# Minibinder mutations against platelet-activating factor acetylhydrolase IB subunit alpha2

Target, platelet-activating factor acetylhydrolase IB subunit alpha2: MSQGDSNPAAIPHAAEDIQGDDRWMSQHNRFVLDCKDKEPDVLFVGDSMVQLMQQYEIWRELFSPLHALNFGIGGDTTRHVLWRLKNGELENIKPKVIVVWVGTNTHENTAEEVAGGIEAIVQLINTRRPHAKIIVLGLLPRGETPTL

Starting binder: LNPFDLYFDDLDFDGEGGERYMKAIMRYVAEIIKPLIEIEEAADDDDDDDDDDEEEEKFIKSFLEAIKSDGKLDEYFYKDGTYYFNFPLSDLQ

Here is the predicted structure of the unmutated complex.
Amino acid sequence: MSQGDSNPAAIPHAAEDIQGDDRWMSQHNRFVLDCKDKEPDVLFVGDSMVQLMQQYEIWRELFSPLHALNFGIGGDTTRHVLWRLKNGELENIKPKVIVVWVGTNTHENTAEEVAGGIEAIVQLINTRRPHAKIIVLGLLPRGETPTL
Amino acid sequence: LNPFDLYFDDLDFDGEGGERYMKAIMRYVAEIIKPLIEIEEAADDDDDDDDDDEEEEKFIKSFLEAIKSDGKLDEYFYKDGTYYFNFPLSDLQ
């Protein structure tokens, strides 16, 4: 695992407002308001895969009863997720479970860099919410020994 | 080389298969989340933190092994409070 200072995918970065409509920051600000207004047991954070989950009707059957919030933003990278979590999207909430699924928008990074970005997200969550259980989707260690 | 495998498929989500795949992942994730929440709620009433952490990890690992043996989970890995999951694509047909 990269040690952080040399991995560009592990450096927090807010999205640039390329289209001039402030869409990314507006979505982030709504999530920050949700953190002030709600008490989720489960938090989903990630890119378009996470965002898409909430568009299906079964989201209400499966995750609304678990008091889940969905902080998926289409197009996000590990850097964007890192930035959002550092900048308000973990404030005031104490979810019991945090689900992370990010890395499908990784055109500029190697798989190793993306994995390091995901591990940086995991470490940030462990630091700020040490009692939360973390579920990472779409990433497994090679070697396939599921013990430490 | 990368010590992790990324399991991001460029799935065609404008098709019927991509929707079934996402819905199956959502169902598996819900099944995994429920016992994790129940364990955390029980720990809130407990003042013996060290023993509880080891028993929770043992219980969760046994649960995940049962799901894996039932064919609903392809592979998992646990390290330092984090669970990493891969789901079988063949179950999405």
């Amino acid at each position: 695992m990269s040690q952080g200072d040399s991995n560009p995918a592990a450096i927090p970065h807010a999205a640039e407002d390329i289209q001039g409509d402030d869409r990314w920051m507006s979505q982030h600000n709504r999530f920050v308001l949700d953190c002030k207004d709600k008490e989720p047991d489960v938090l989903f954070v990630g890119d378009s895969m996470v965002q898409l989950m909430q568009q299906y009707e079964i989201w209400r059957e499966l995750f609304s009863p678990l008091h889940a919030l969905n902080f998926g933003i289409g197009g996000d990278t590990t850097r964007h997720v890192l930035w959002r979590l550092k900048n308000g999207e973990l404030e005031n909430i104490k979810p019991k479970v945090i689900v992370v699924w990010v890395g499908t928008n990784t055109h500029e990074n190697t798989a190793e860099e993306v994995a390091g970005g995901i591990e940086a997200i995991v470490q940030l969550i462990n630091t700020r919410r040490p009692h939360a259980k973390i579920i990472v989707l779409g990433l497994l260690p090679r070697g396939e020994t599921p013990t430490l | 080389l990368n010590p992790f495998d990324l399991y991001f498929d460029d799935l065609d989500f404008d098709g019927e298969g991509g929707e079934r795949y996402m819905k199956a992942i959502m169902r598996y994730v819900a099944e995994i989340i429920k016992p994790l929440i129940e364990i955390e709620e029980a720990a809130d009433d407990d003042d013996d933190d060290d023993d509880d952490d080891e028993e929770e990890e043992k219980f969760i690992k046994s649960f995940l092994e049962a799901i894996k043996s039932d064919g609903k989970l392809d592979e998992y890995f646990y390290k330092d409070g984090t669970y990493y999951f891969n789901f079988p694509l063949s179950d999405l047909q």

All structures and binding changes here came from computational prediction, not from experiment.

## The N-terminus and central helix

N2L+Y7K was predicted to be tolerated, so the starting binder remained the parent, the design on which further mutations were made. Binder N2, in the opening loop, had grazed target E112 and R142, while L2 found no lasting partner. In the first helix, K7 rested on target P141 in a shifted pose, replacing a faint contact with target G138.

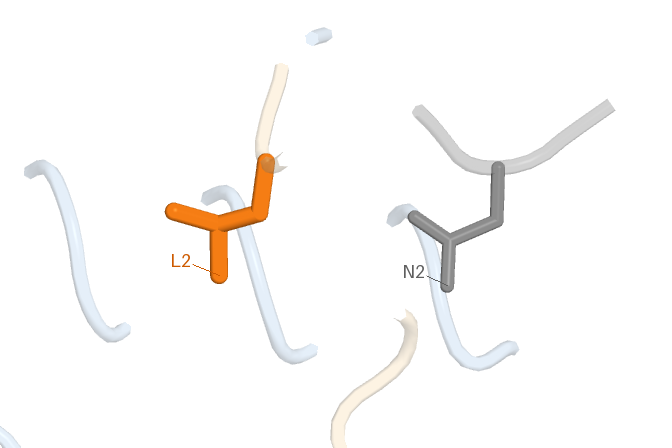
N2L, with the old binder overlaid on the new pose and no target residue near enough to draw; close-ups show old side chains in gray, new ones in orange and target residues in blue. Each close-up shows one of several predicted models, with close polar atoms joined by dashes; the text goes by what most predictions agree on, which may be fewer bonds.

With V29F+Y83R, the modelled interface deteriorated. In the binder's central helix, F29 kept target F63 and L137 but traded F44 for M53, and the pose moved. On the second strand, R83 preserved the backbone hydrogen bonds to target I134 and V136. The phenyl ring may have been too bulky for valine's space, though neither mutation was tested alone.

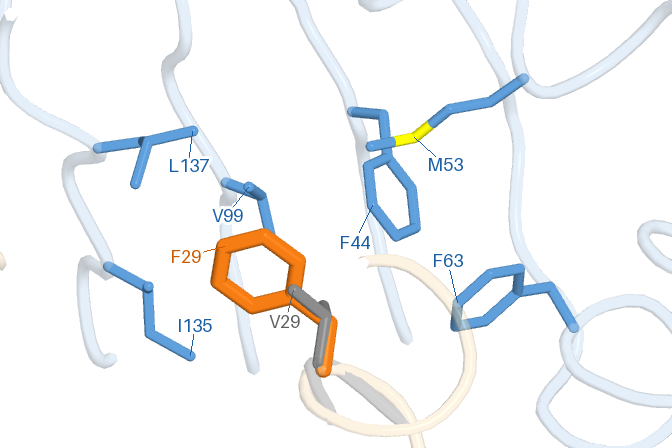
V29F among target F44, M53, F63 and L137.

M26K+D80Y was a much poorer predicted binder, and no reliable pose emerged. Binder M26 had nestled among target M53, I58, W59 and F63, whereas loop residue D80 only brushed target N126. The cost of putting a charge into that hydrophobic patch is the likelier explanation.

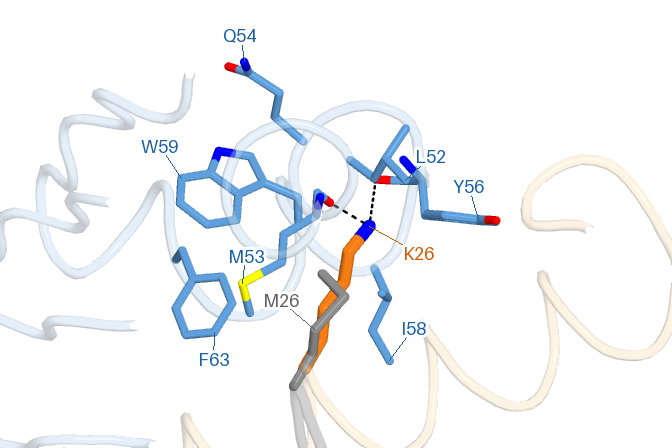
M26K with target M53, I58, W59 and F63.

L1Q+Y7R left predicted affinity essentially unchanged. Binder L1 and Y7 had only skimmed target R142 and G138, respectively, and neither replacement held a contact. There was apparently little to lose at either position.

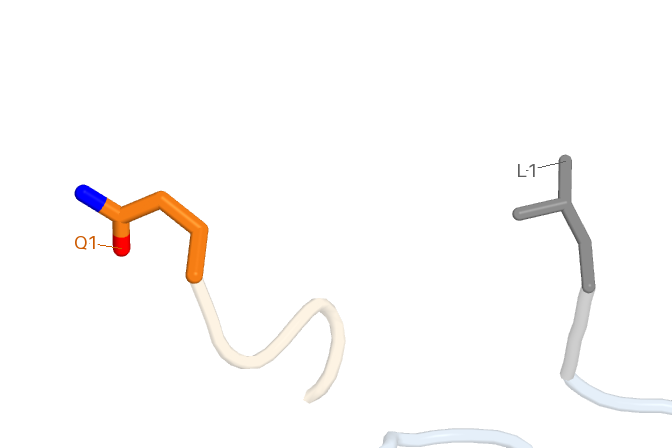
L1Q, with the old binder overlaid on the new pose and no target residue close enough to show.

Y7T+E41Q was also predicted to be neutral, and the parent stayed. Binder T7 had no stable partner. Near the end of the central helix, Q41 removed a negative charge beside target D41 but loosened the contact with target K96. Relieved repulsion and weaker attraction may have cancelled.

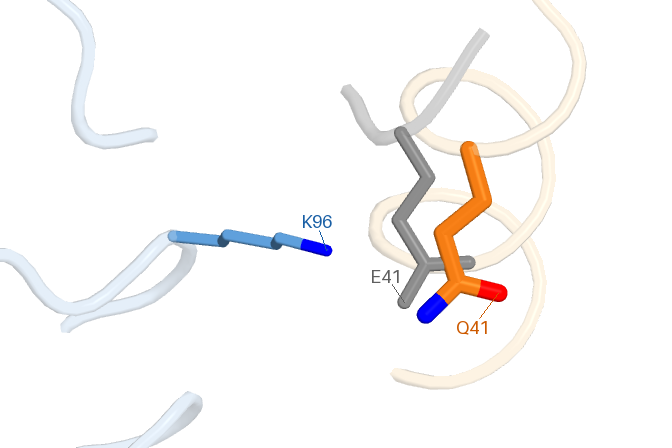
E41Q beside target K96.

## The outer helices and second strand

D9G+E56I was expected to enhance affinity and became the parent. Binder position 9 made no persistent contact before or after, and I56, in the third helix, gave up a salt bridge to target K133. Elsewhere, binder I32 gained target I135 and binder I33 gained target F63, while binder F8 lost target T104. The central helix may have seated better, but contacts at the mutated positions did not explain the gain.

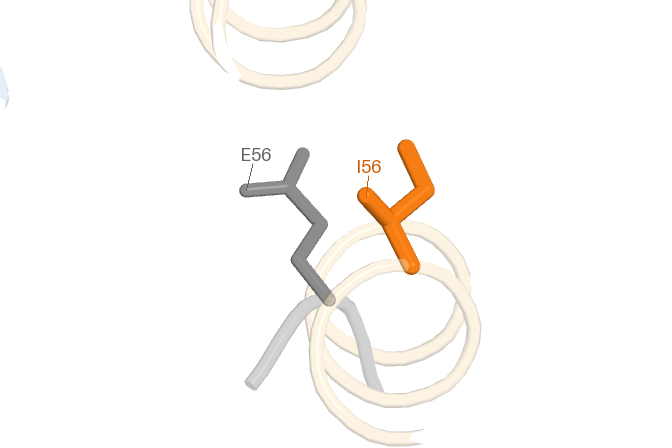
E56I, with the old binder overlaid on the new pose and no target residue within drawing range.

The modelled interface improved with L11I+F85L, which was carried forward as the new parent. Binder loop residue L11 had touched target M49 and W101, contacts that I11 did not keep. L85 did what phenylalanine had done, lying against target I135 and L137 and hydrogen bonding through its backbone to V136 and G138. Binder F8 regained target T104, and binder V29 lost target F63. Leucine may fit this hydrophobic strand more comfortably, but neither mutation could be credited alone.

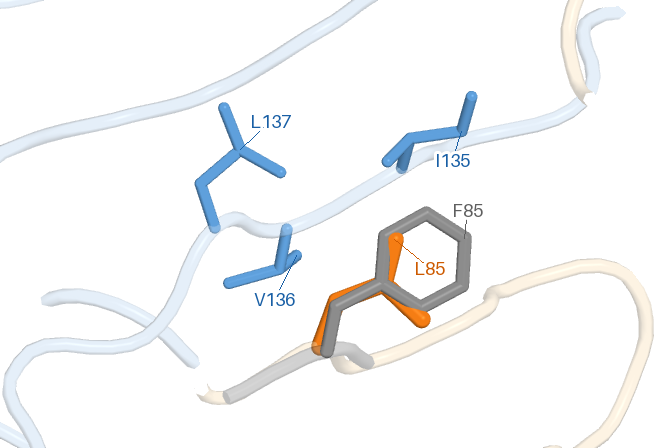
F85L against target I135, V136 and L137.

M22F+Y84E was predicted to be severely damaging. Binder F22 retained methionine's neighbors, target M49, L52, M53, Y56 and W101, but E84 lost tyrosine's packing on target V136, and the pose shifted. A carboxylate is a poor cover for valine, although a rigid ring at position 22 could also have displaced the helix.

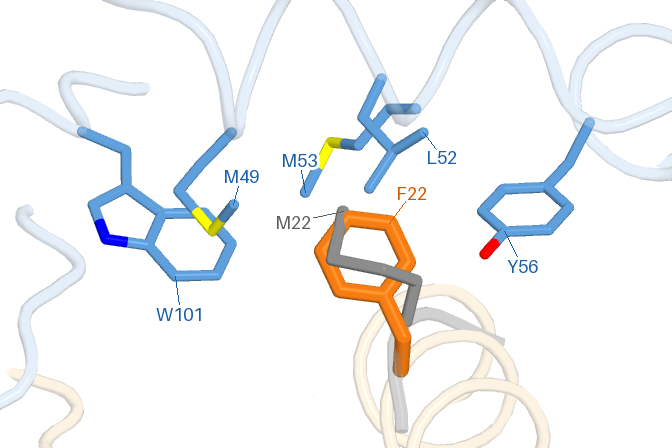
M22F among target M49, L52, M53, Y56 and W101.

R27E+G81K made no appreciable difference to predicted binding and was not kept. Binder position 27 still touched target I58 despite the charge reversal, suggesting that its aliphatic stem mattered more than its tip. In the loop before the second strand, K81 kept the backbone hydrogen bond to target I134, leaned on target K133 and added a hydrogen bond to the backbone of target P130.

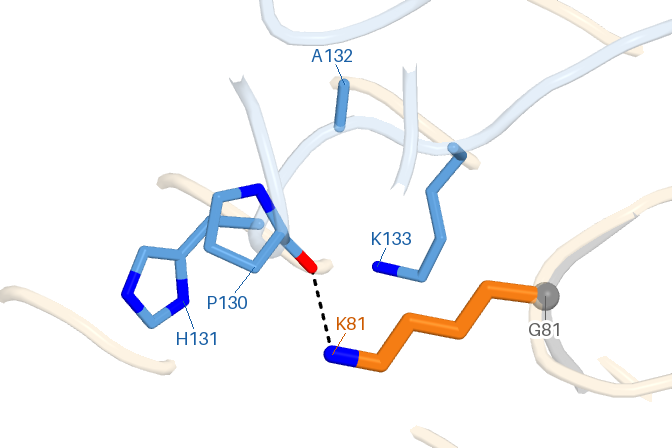
G81K near target P130, H131, A132 and K133.

I32V+L85E was expected to reduce affinity sharply. Binder V32 still reached target I135, but E85 lost both the packing on target I135 and L137 and the backbone pairing with V136 and G138 as the pose changed. Glutamate probably could not be buried there, so the strand's hydrogen bonds may depend on a hydrophobic side chain holding it in place.

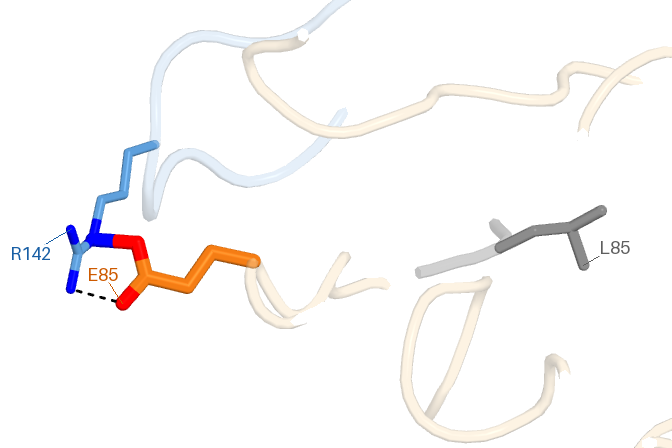
L85E, with the old binder overlaid on the new pose and target R142 drawn.

## The interface rim and the far end of the central helix

D74Y+N86Q was about as good a predicted binder as the parent, which was retained. On the binder's first strand, Y74 exchanged a salt bridge with target R142 for packing on target L140 in an altered pose. Q86, like asparagine, merely grazed target G138 and L140. Hydrophobic contact may have compensated for the lost charge pair.

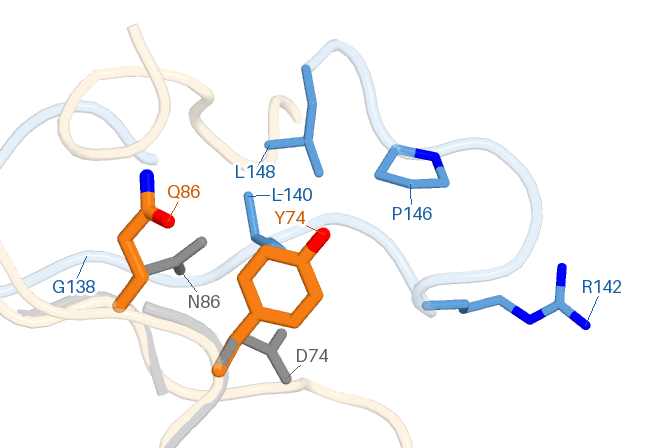
D74Y+N86Q near target G138, L140 and R142.

The modelled interface held level with D5N+D74E. Binder N5 lost aspartate's hydrogen bond to target H107. The longer E74 lay against target L140 and R142 and hydrogen bonded to the backbone of G143 instead of forming the salt bridge. Binder F87 also gained backbone bonds to target G138 and L140, without a net benefit.

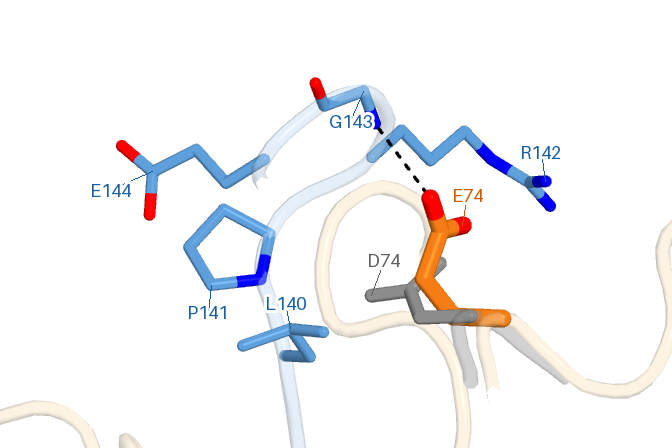
D74E beside target L140, R142 and G143.

I37W+K79R was predicted to be tolerated but brought no advantage. Binder I37 had made only glancing contacts, whereas W37 packed on and hydrogen bonded with target D41 and L66. Binder R79 swapped a hydrogen bond to the backbone of target L148 for a salt bridge with target E119. Such polar gains may barely repay the cost of displacing water.

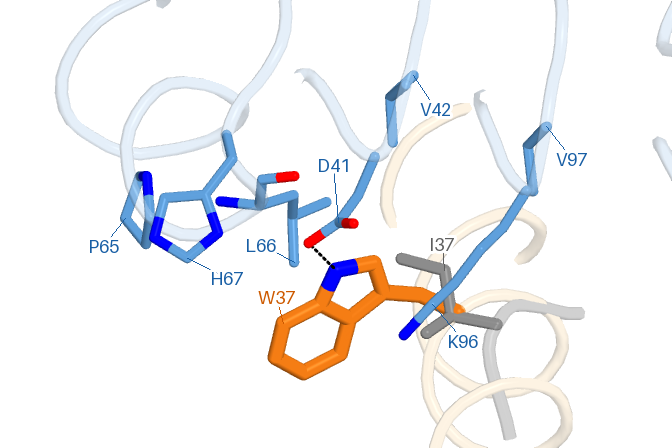
I37W with target D41, V42, L66 and K96.

With I33R+L85Q, the modelled interface deteriorated badly and the pose moved. Binder I33 had sat among target V42, F44, F63, L66 and V97; arginine kept only L66. Binder Q85 lost its packing on target I135 and L137, retaining just the backbone link to V136. Both mutations put polar groups on hydrophobic surfaces, so either could have been responsible.

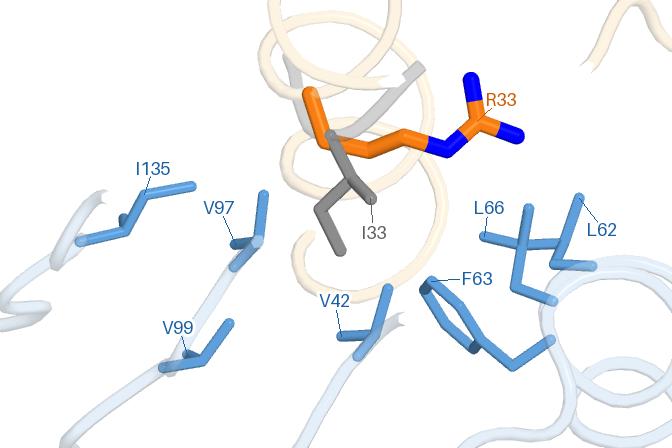
I33R with target V42, F63, L66 and V97.

D5N+N86A was expected to leave affinity much as it was. Binder N5 again let go of target H107, while A86 settled on target L140. In the shifted pose, binder F87 and L89 gained backbone bonds to the target's G138–L140 stretch, possibly offsetting the loss.

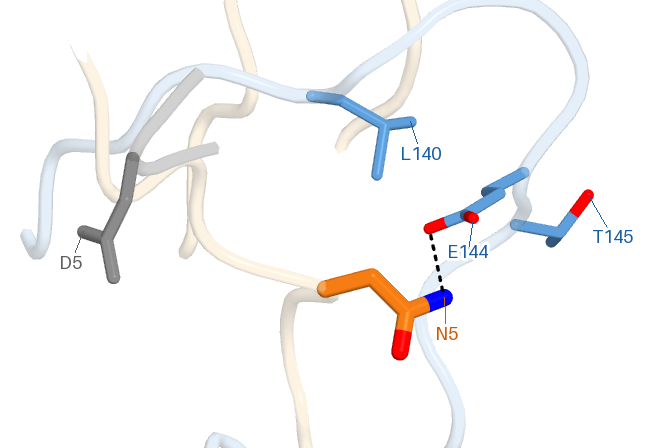
D5N, with the old binder overlaid on the new pose, near target L140, E144 and T145.

## The flanks of the central helix

Predicted binding scarcely changed with R27H+F77A, and the parent stood. Binder H27 kept target I58 and added L62 as the pose adjusted. On the first strand, A77 no longer reached target T145, suggesting that the ring's contact with this loop was dispensable.

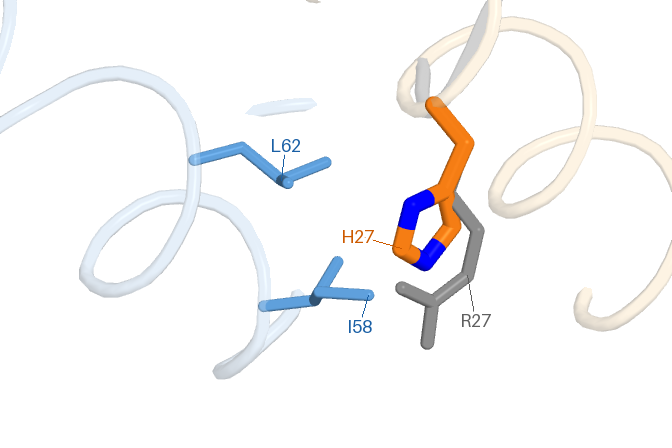
R27H next to target I58 and L62.

Y21T+I25V was predicted to be neutral. Binder position 21 had no regular target partner with either residue, and V25 still packed on target W101. A smaller branched hydrophobe seemed sufficient against the indole. New backbone bonds from binder P3 and Y7 to target R142 and G138 brought no evident gain.

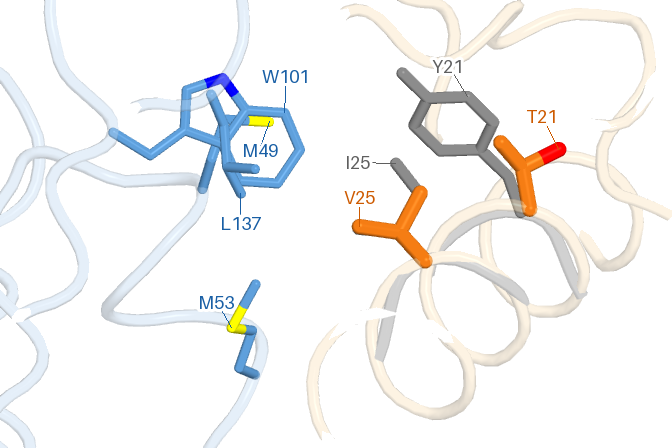
Y21T+I25V with target M49, M53, W101 and L137.

E19T+E40D neither improved nor weakened the modelled interface and was not adopted. Binder T19 maintained the contact with target Y56, while the shorter D40 kept target K96 but lost H131. Both ends of the helix appeared forgiving of shorter polar side chains.

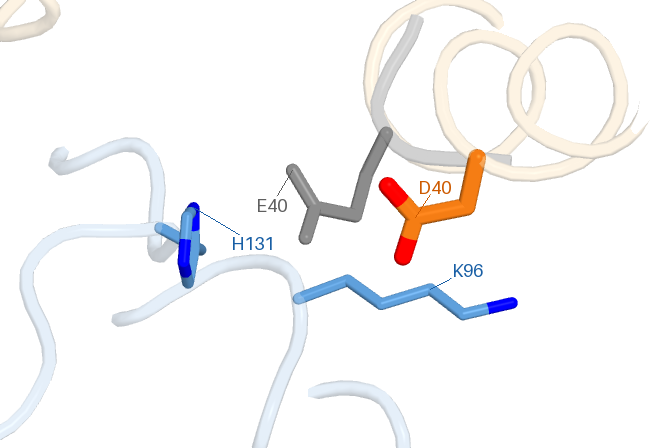
E40D with target K96 and H131.

## The interface as a whole

The best design carried D9G+L11I+E56I+F85L. It was a far better predicted binder than the starting sequence, with a confidently modelled interface.

Final binder: LNPFDLYFGDIDFDGEGGERYMKAIMRYVAEIIKPLIEIEEAADDDDDDDDDDEEIEKFIKSFLEAIKSDGKLDEYFYKDGTYYLNFPLSDLQ

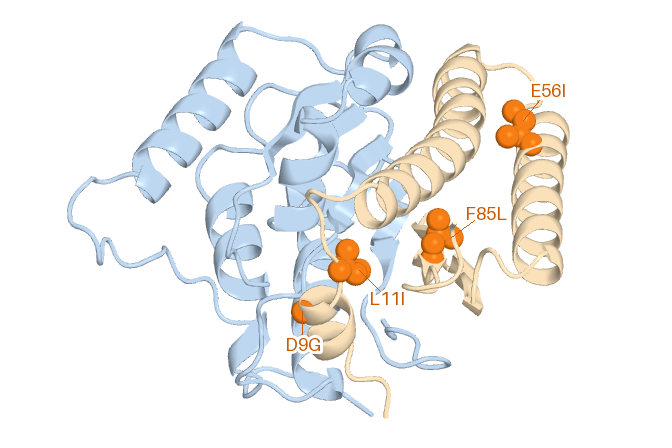
The final complex, with the target in pale blue, the binder in pale orange and side chains that differ from the start as orange spheres.

The predictions favored a hydrophobic helix face beside a paired strand. On the helix, binder M22 and M26 covered the target patch around M53, W59 and W101, while binder V29 and I33 met target F44 and its neighbors. Methionine at 22 and 26, a small hydrophobe at 29 and an aliphatic residue at 33 were the best-supported choices. On the strand, binder residues 81–85 paired with the backbone of target I134–G138, with tyrosine at 84 covering target V136 and leucine or phenylalanine at 85 against target I135 and L137.

The predictions argued against charge at binder positions 26, 33, 84 and 85, glutamine at 85, and phenylalanine at 22 or 29. Mutations always came in pairs, so these assignments remain inferences. Binder positions 5, 7, 27, 74 and 86 accepted substitutions, but extra hydrogen bonds and salt bridges around the rim did not raise predicted affinity. The models favored preserving the hydrophobic core and strand pairing over adding such contacts.